# Nanobody changes against an archaeal histone-domain protein

The binder covered a largely helical surface, with acidic and hydrophobic side chains and adjoining loops, on a Thermoproteaceae protein containing a CBF/NF-Y/archaeal histone domain.

Target sequence: MFLDLGRNYFVELKNRFKALSWSSLVMPEIPLAPVDRIFKKAGAERVGEDAVQALRDILESIAYDLANRSIEMSKHANRKTITAEDVRAVVRIIRCVPLSV

Starting nanobody: QVQLVESGGGLVQPGGSLRLSCAASGFPIRYYNMAWFRQAPGKEREGVSWLNNLASTTTYVDSVKDRFTISRHNANNTVYLQMNMLKPEDTAIYYCAAQSVLQTSRSAESYDYWGQGTQVTVSS

All structures were computed, as was every judgement of whether a change helped binding; nothing was measured. Numbering is sequential, not an antibody scheme. Changed residues belong to the nanobody, and their contact partners to the target unless noted. Each mutant was built from and compared with the reference, the best design so far.

## Leu54 to Tyr, Ser100 to Phe

Leu54 in CDR2 lay against Ile58 and Ile62, while Ser100 in CDR3 hydrogen-bonded to Asp65 and Arg69. The modelled interface deteriorated sharply, leaving no reliable pose. Tyrosine may have crowded the isoleucines, and phenylalanine cannot supply serine's hydroxyl bonds.

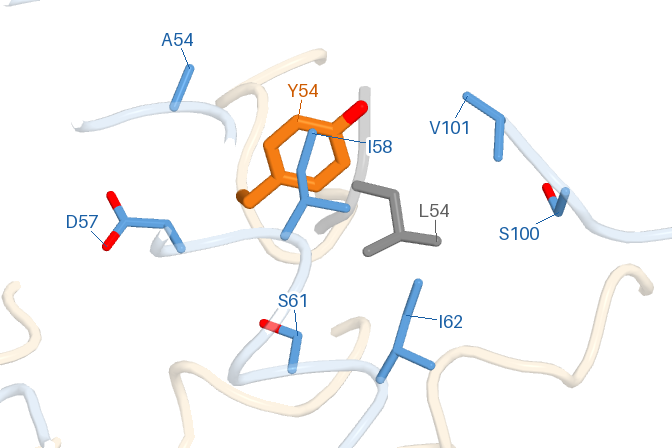
Leu54 to Tyr laid onto the earlier pose, with the old side chain gray, the new one orange and target residues, including Ile58 and Ile62, blue. The close-ups each come from a single predicted structure, whose polar contacts are dashed; the description keeps to bonds found in a majority of the models.

## Asn52 to Trp, Val101 to Thr

Asn52 in CDR2 had no stable target contact; Val101 in CDR3 rested on Ser61. The modelled interface improved, and this mutant became the reference. Trp52 made no lasting target contact, and Thr101 still met Ser61. Threonine may suit that polar neighbour, though the contacts did not explain the gain.

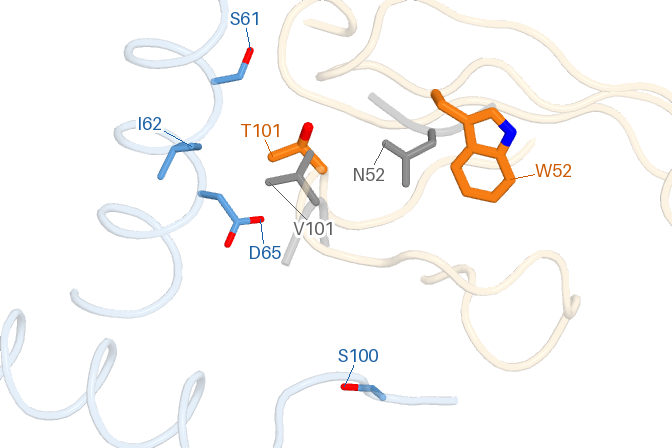
Val101 to Thr and Asn52 to Trp, with target Ser61, Ile62 and Asp65.

## Pro28 to Glu, Thr101 to Val

Pro28 in CDR1 sat against Leu25 and Tyr64, and Thr101 against Ser61. A large deterioration followed, with the modelled pose uncertain. Valine had been tolerated initially, so suspicion fell on placing glutamate against a hydrophobic patch.

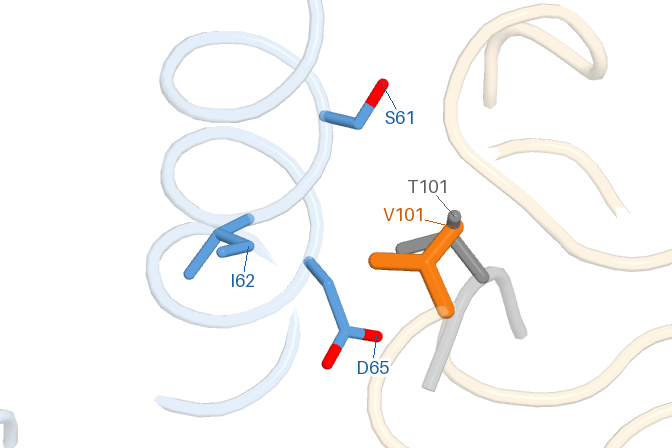
Thr101 to Val, with target Ser61 and Asp65.

## Arg30 to Gly, Gln103 to Phe

Arg30 in CDR1 formed a salt bridge with Asp57 and a hydrogen bond to the Val26 backbone; Gln103 grazed target Ser100. The modelled interface deteriorated severely and could not be placed confidently. Glycine can make neither side-chain bond, a plausible cause.

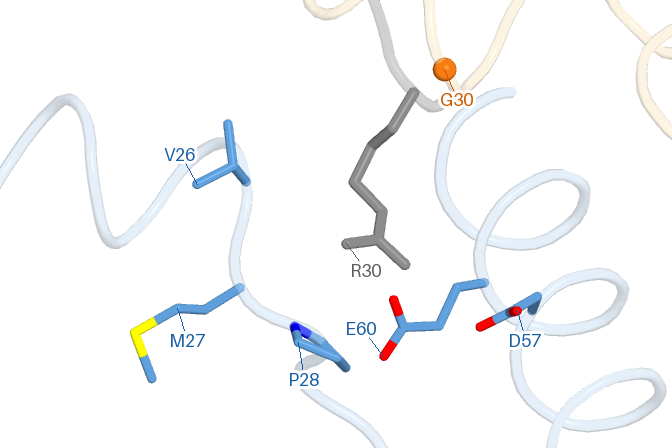
Arg30 to Gly, with target Val26 and Asp57.

## Leu54 to Phe, Thr104 to Asn

Leu54 contacted Ile58 and Ile62, whereas Thr104 in CDR3 only brushed Leu99. No dependable pose emerged, a steep deterioration in the model. This second aromatic at 54 hinted at limited room, although Asn104 may have contributed.

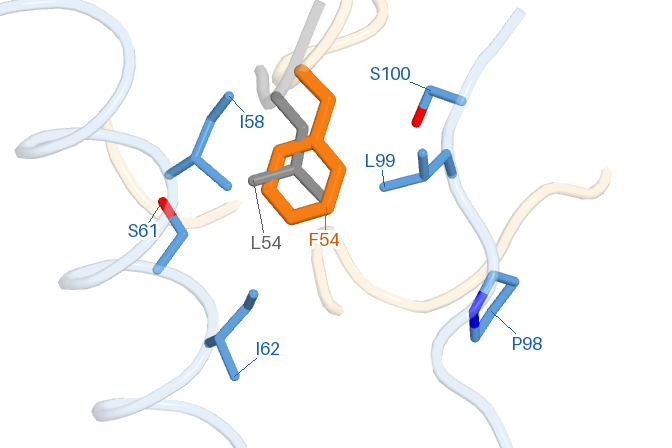
Leu54 to Phe, with target Ile58 and Ile62.

## Pro28 to Val, Tyr32 to Ile

Both CDR1 residues leaned on Tyr64, and Pro28 also on Leu25. The modelled interface deteriorated greatly, its pose unresolved. Both replacements were hydrophobic, so ring shape or proline's rigidity may have mattered.

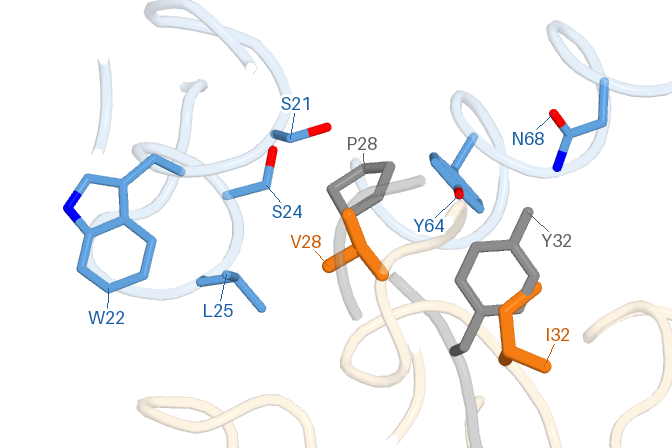
Pro28 to Val and Tyr32 to Ile, with target Leu25 and Tyr64.

## Arg30 to Pro, Leu102 to Phe

Arg30 bonded to Asp57 and Val26; Leu102 in CDR3 packed against Asp65 and Ile94. Here the modelled interface deteriorated. Pro30 only skimmed Val26 and Ser61, while Phe102 added Ile62, Leu66 and Leu99. Nanobody Ser25 gained Trp22, but Leu54 lost Ile62. The extra packing apparently could not offset the losses, including the salt bridge.

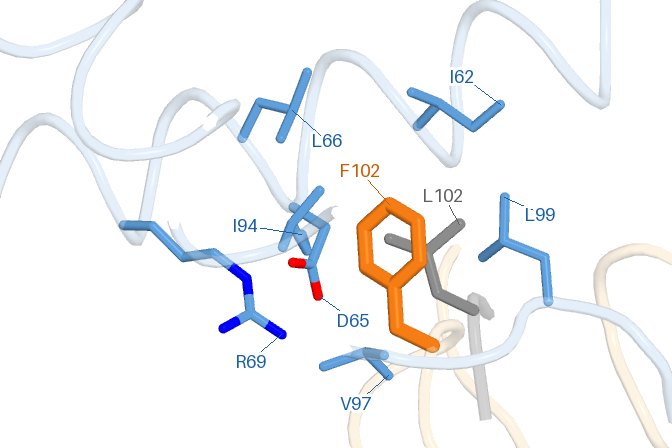
Leu102 to Phe, with target Ile62, Asp65, Leu66 and Ile94.

## Leu102 to Glu, Ser110 to Asn

Leu102 touched Asp65 and Ile94, and Ser110 in CDR3 had no consistent partner. Deterioration of the modelled interface was severe, with no credible pose. Glutamate probably fitted poorly between an acid and a hydrophobic residue.

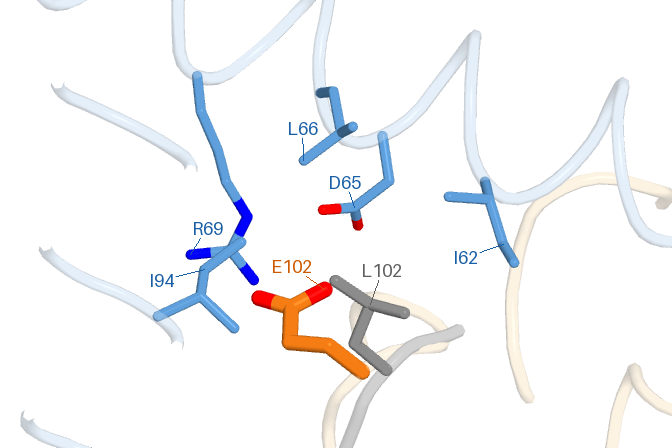
Leu102 to Glu laid onto the earlier pose, with target Asp65 and Ile94.

## Arg30 to Asn, Thr101 to Val

Arg30 reached Asp57 and Val26, while Thr101 lay on Ser61. The modelled interface deteriorated heavily and lost its defined pose. Short, neutral asparagine cannot form a salt bridge, which may have compounded the loss of threonine.

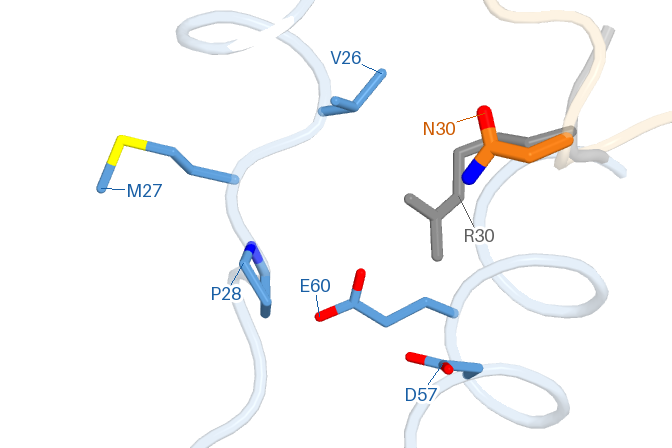
Arg30 to Asn, with target Val26 and Asp57.

## Tyr31 to Met, Leu102 to Ile

Tyr31 in CDR1 hydrogen-bonded to Glu60 and lay across it, Ser61 and Tyr64; Leu102 met Asp65 and Ile94. The model showed a major deterioration and no trustworthy pose. Methionine lacks the ring and hydroxyl, and isoleucine branches nearer the backbone; either could have been responsible.

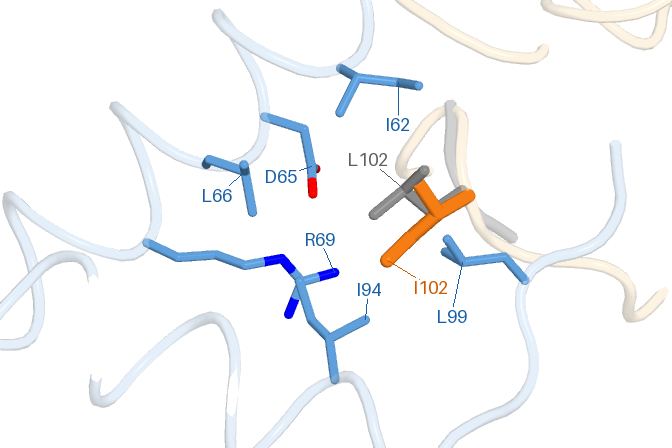
Leu102 to Ile, with target Asp65 and Ile94.

## Pro28 to Asn, Thr101 to Ala

Pro28 rested on Leu25 and Tyr64, and Thr101 on Ser61. The pose became unreliable as the modelled interface deteriorated sharply. Acidic, hydrophobic and neutral polar replacements at 28 had now fared alike, suggesting a preference for proline, though none was tested alone.

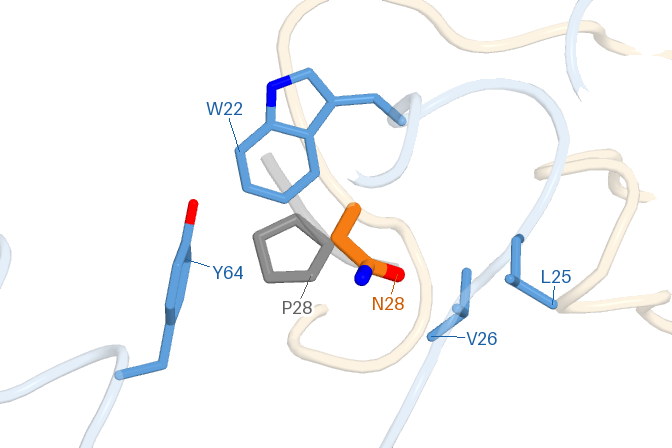
Pro28 to Asn, with target Leu25 and Tyr64.

## Tyr31 to Arg, Leu102 to Phe

Tyr31 spanned Glu60, Ser61 and Tyr64, while Leu102 adjoined Asp65 and Ile94. The modelled interface deteriorated greatly. Arg31 kept those neighbours and formed a salt bridge with Glu60, and Phe102 added Ile62 and Leu66. However, the pose shifted: Leu54 lost Ile62 and Thr101 lost Ser61. Both Phe102 mutants separated Leu54 from Ile62, suggesting that the ring competed for that space.

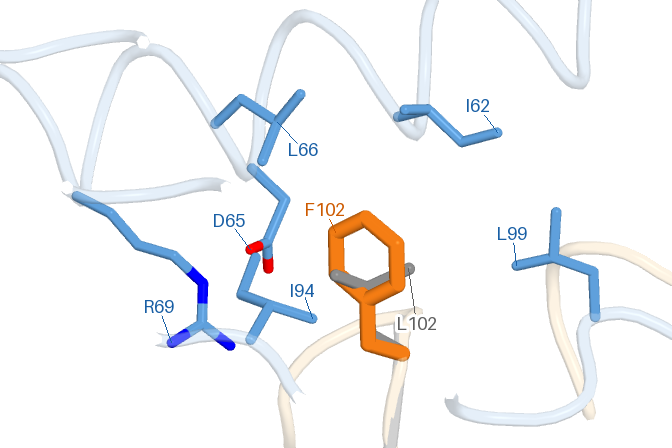
Leu102 to Phe, with target Ile62, Asp65 and Leu66.

## Ser56 to Gly, Ser100 to Arg

Ser56 in CDR2 had no persistent target contact; Ser100 hydrogen-bonded to Asp65 and Arg69. An improvement in the modelled interface made this mutant the reference. Gly56 also lacked a steady partner. Arg100 formed a salt bridge with Glu72, hydrogen-bonded to Asn68 and packed against Asn68 and Arg69, despite the latter's like charge. New backbone hydrogen bonds linked nanobody Arg30 to Ser61, and Thr101 and Leu102 to Asp65. Arginine's reach and charge were a likely explanation, though a glycine contribution was not excluded.

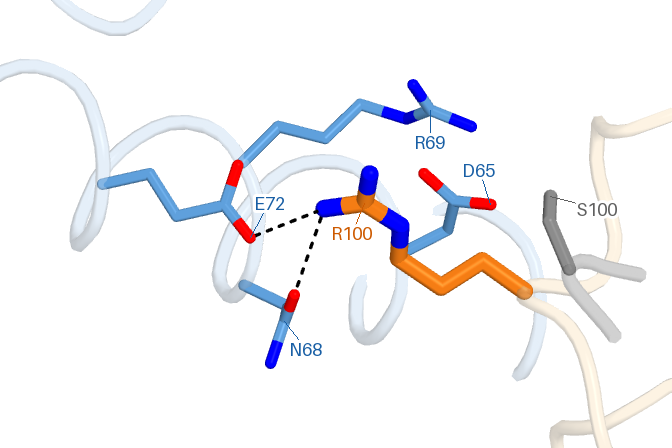
Ser100 to Arg, with target Asn68, Arg69 and Glu72.

## Arg100 to Ser, Thr101 to Val

Arg100 engaged Asn68, Arg69 and Glu72; Thr101 touched Ser61 and made a backbone bond to Asp65. Reverting both caused the modelled interface to deteriorate. Ser100 regained Asp65 and Arg69, Val101 packed without the backbone bond, and nanobody Tyr32 bonded to Asn68. Nanobody Arg30 lost a Glu60 salt bridge and its Ser61 bond, and Leu102 its Asp65 bond. The reverted pair thus seemed to support a wider polar network.

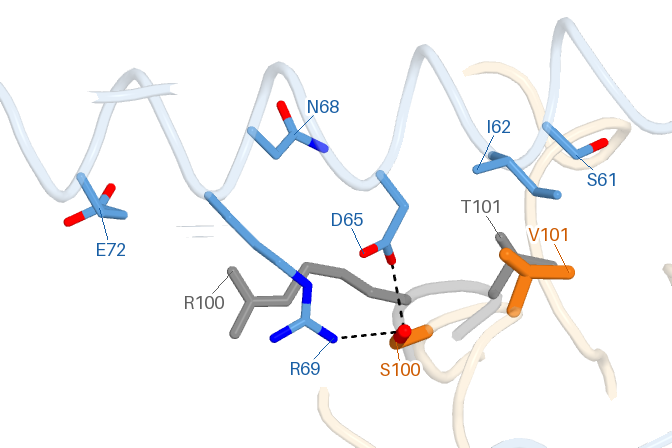
Arg100 to Ser and Thr101 to Val, with target Ser61, Asp65 and Glu72.

## Phe27 to Leu, Trp52 to Gln

Phe27 in CDR1 lightly touched Trp22 and Tyr64, and Trp52 lay against target Val101. The modelled interface improved, and both changes entered the reference. Leu27 just reached Leu25, Gln52 held no steady target contact, and nanobody Arg30 lost its backbone bond to Ser61. These contacts left the gain unexplained.

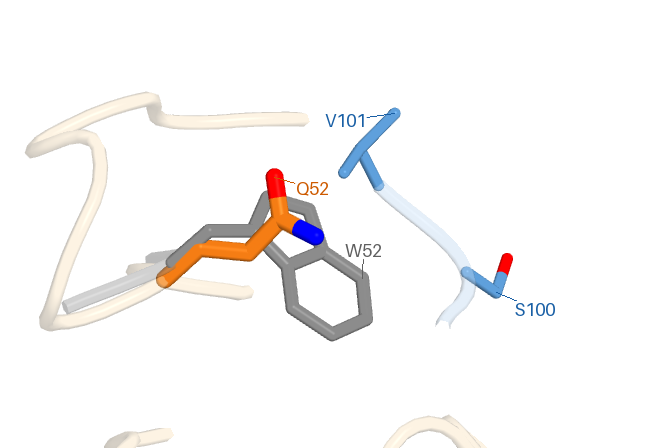
Trp52 to Gln, with target Ser100 and Val101.

## Arg100 to Gln, Thr104 to Gln

Arg100 contacted Asn68, Arg69 and Glu72, while Thr104 sat on target Leu99 and Ser100. With two glutamines, the modelled interface deteriorated. Gln100 kept the Asn68 hydrogen bond and touched Asp65, but Gln104 merely grazed Val97 and Pro98. Losing the Glu72 salt bridge and the loop packing probably both counted.

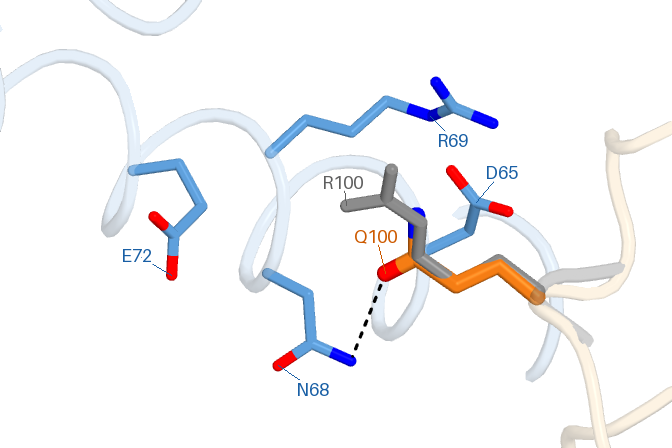
Arg100 to Gln, with target Asp65, Asn68 and Glu72.

## Leu102 to Asp, Thr104 to Trp

Leu102 packed against Asp65 and Leu66, its backbone bonding to Asp65; Thr104 met target Leu99 and Ser100. The modelled interface deteriorated drastically, without a convincing pose. Aspartate probably repelled Asp65, and tryptophan may have crowded the target loop.

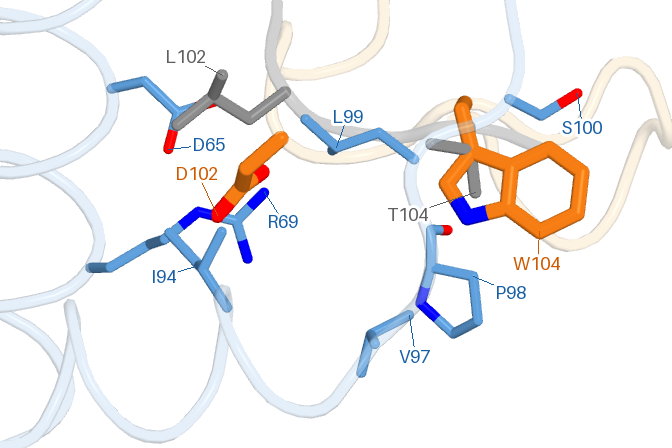
Leu102 to Asp and Thr104 to Trp laid onto the earlier pose, with target Asp65 and Leu99.

## Tyr32 to Phe, Leu54 to Gly

Tyr32 lay against Tyr64, and Leu54 against Ile58 and Ile62. No secure pose remained, and the modelled deterioration was large. Glycine would leave both isoleucines uncovered, although the missing tyrosine hydroxyl could also have mattered.

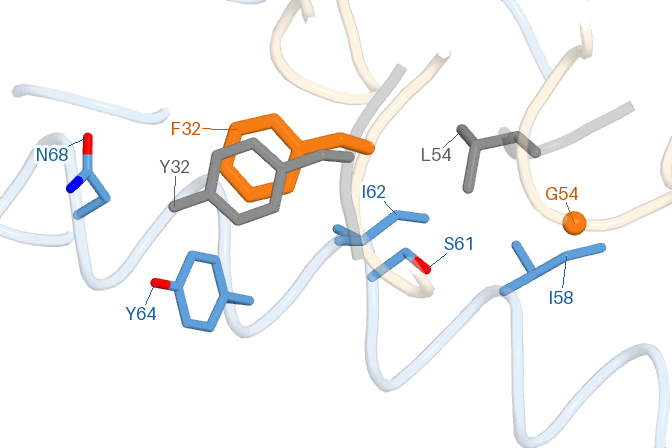
Leu54 to Gly and Tyr32 to Phe, with target Ile58, Ile62 and Tyr64.

## What the target favored

The best design carried Leu27, Gln52, Gly56, Arg100 and Thr101. Its modelled interface was confidently placed and greatly improved over the start.

Final nanobody: QVQLVESGGGLVQPGGSLRLSCAASGLPIRYYNMAWFRQAPGKEREGVSWLQNLAGTTTYVDSVKDRFTISRHNANNTVYLQMNMLKPEDTAIYYCAAQRTLQTSRSAESYDYWGQGTQVTVSS

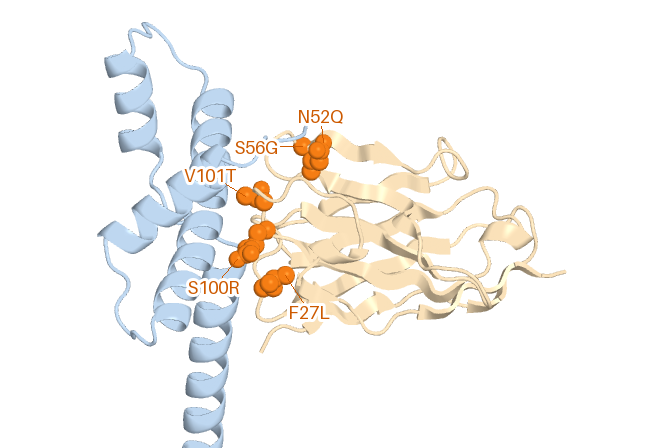
The final complex, with the target pale blue, the binder pale orange and side chains differing from the start as orange spheres.

Because changes came in pairs, single-position preferences remained inferences. The predictions favored rings in CDR1: Pro28 and Tyr32 against target Tyr64, and Tyr31 across target Glu60, Ser61 and Tyr64. They favored long, positive side chains at 30 and 100, reaching target Asp57 and Glu72. Leucine suited 54, against target Ile58 and Ile62, and 102, against target Asp65 and Leu66. Small threonines suited 101, beside target Ser61 and Asp65, and 104, against the target's Leu99 loop.

The predictions argued against replacing Pro28 or either CDR1 tyrosine at 31 and 32, removing either arginine, placing aromatics or glycine at 54, and putting acids, isoleucine or phenylalanine at 102. Extra contacts did not pay when the model lost established ones.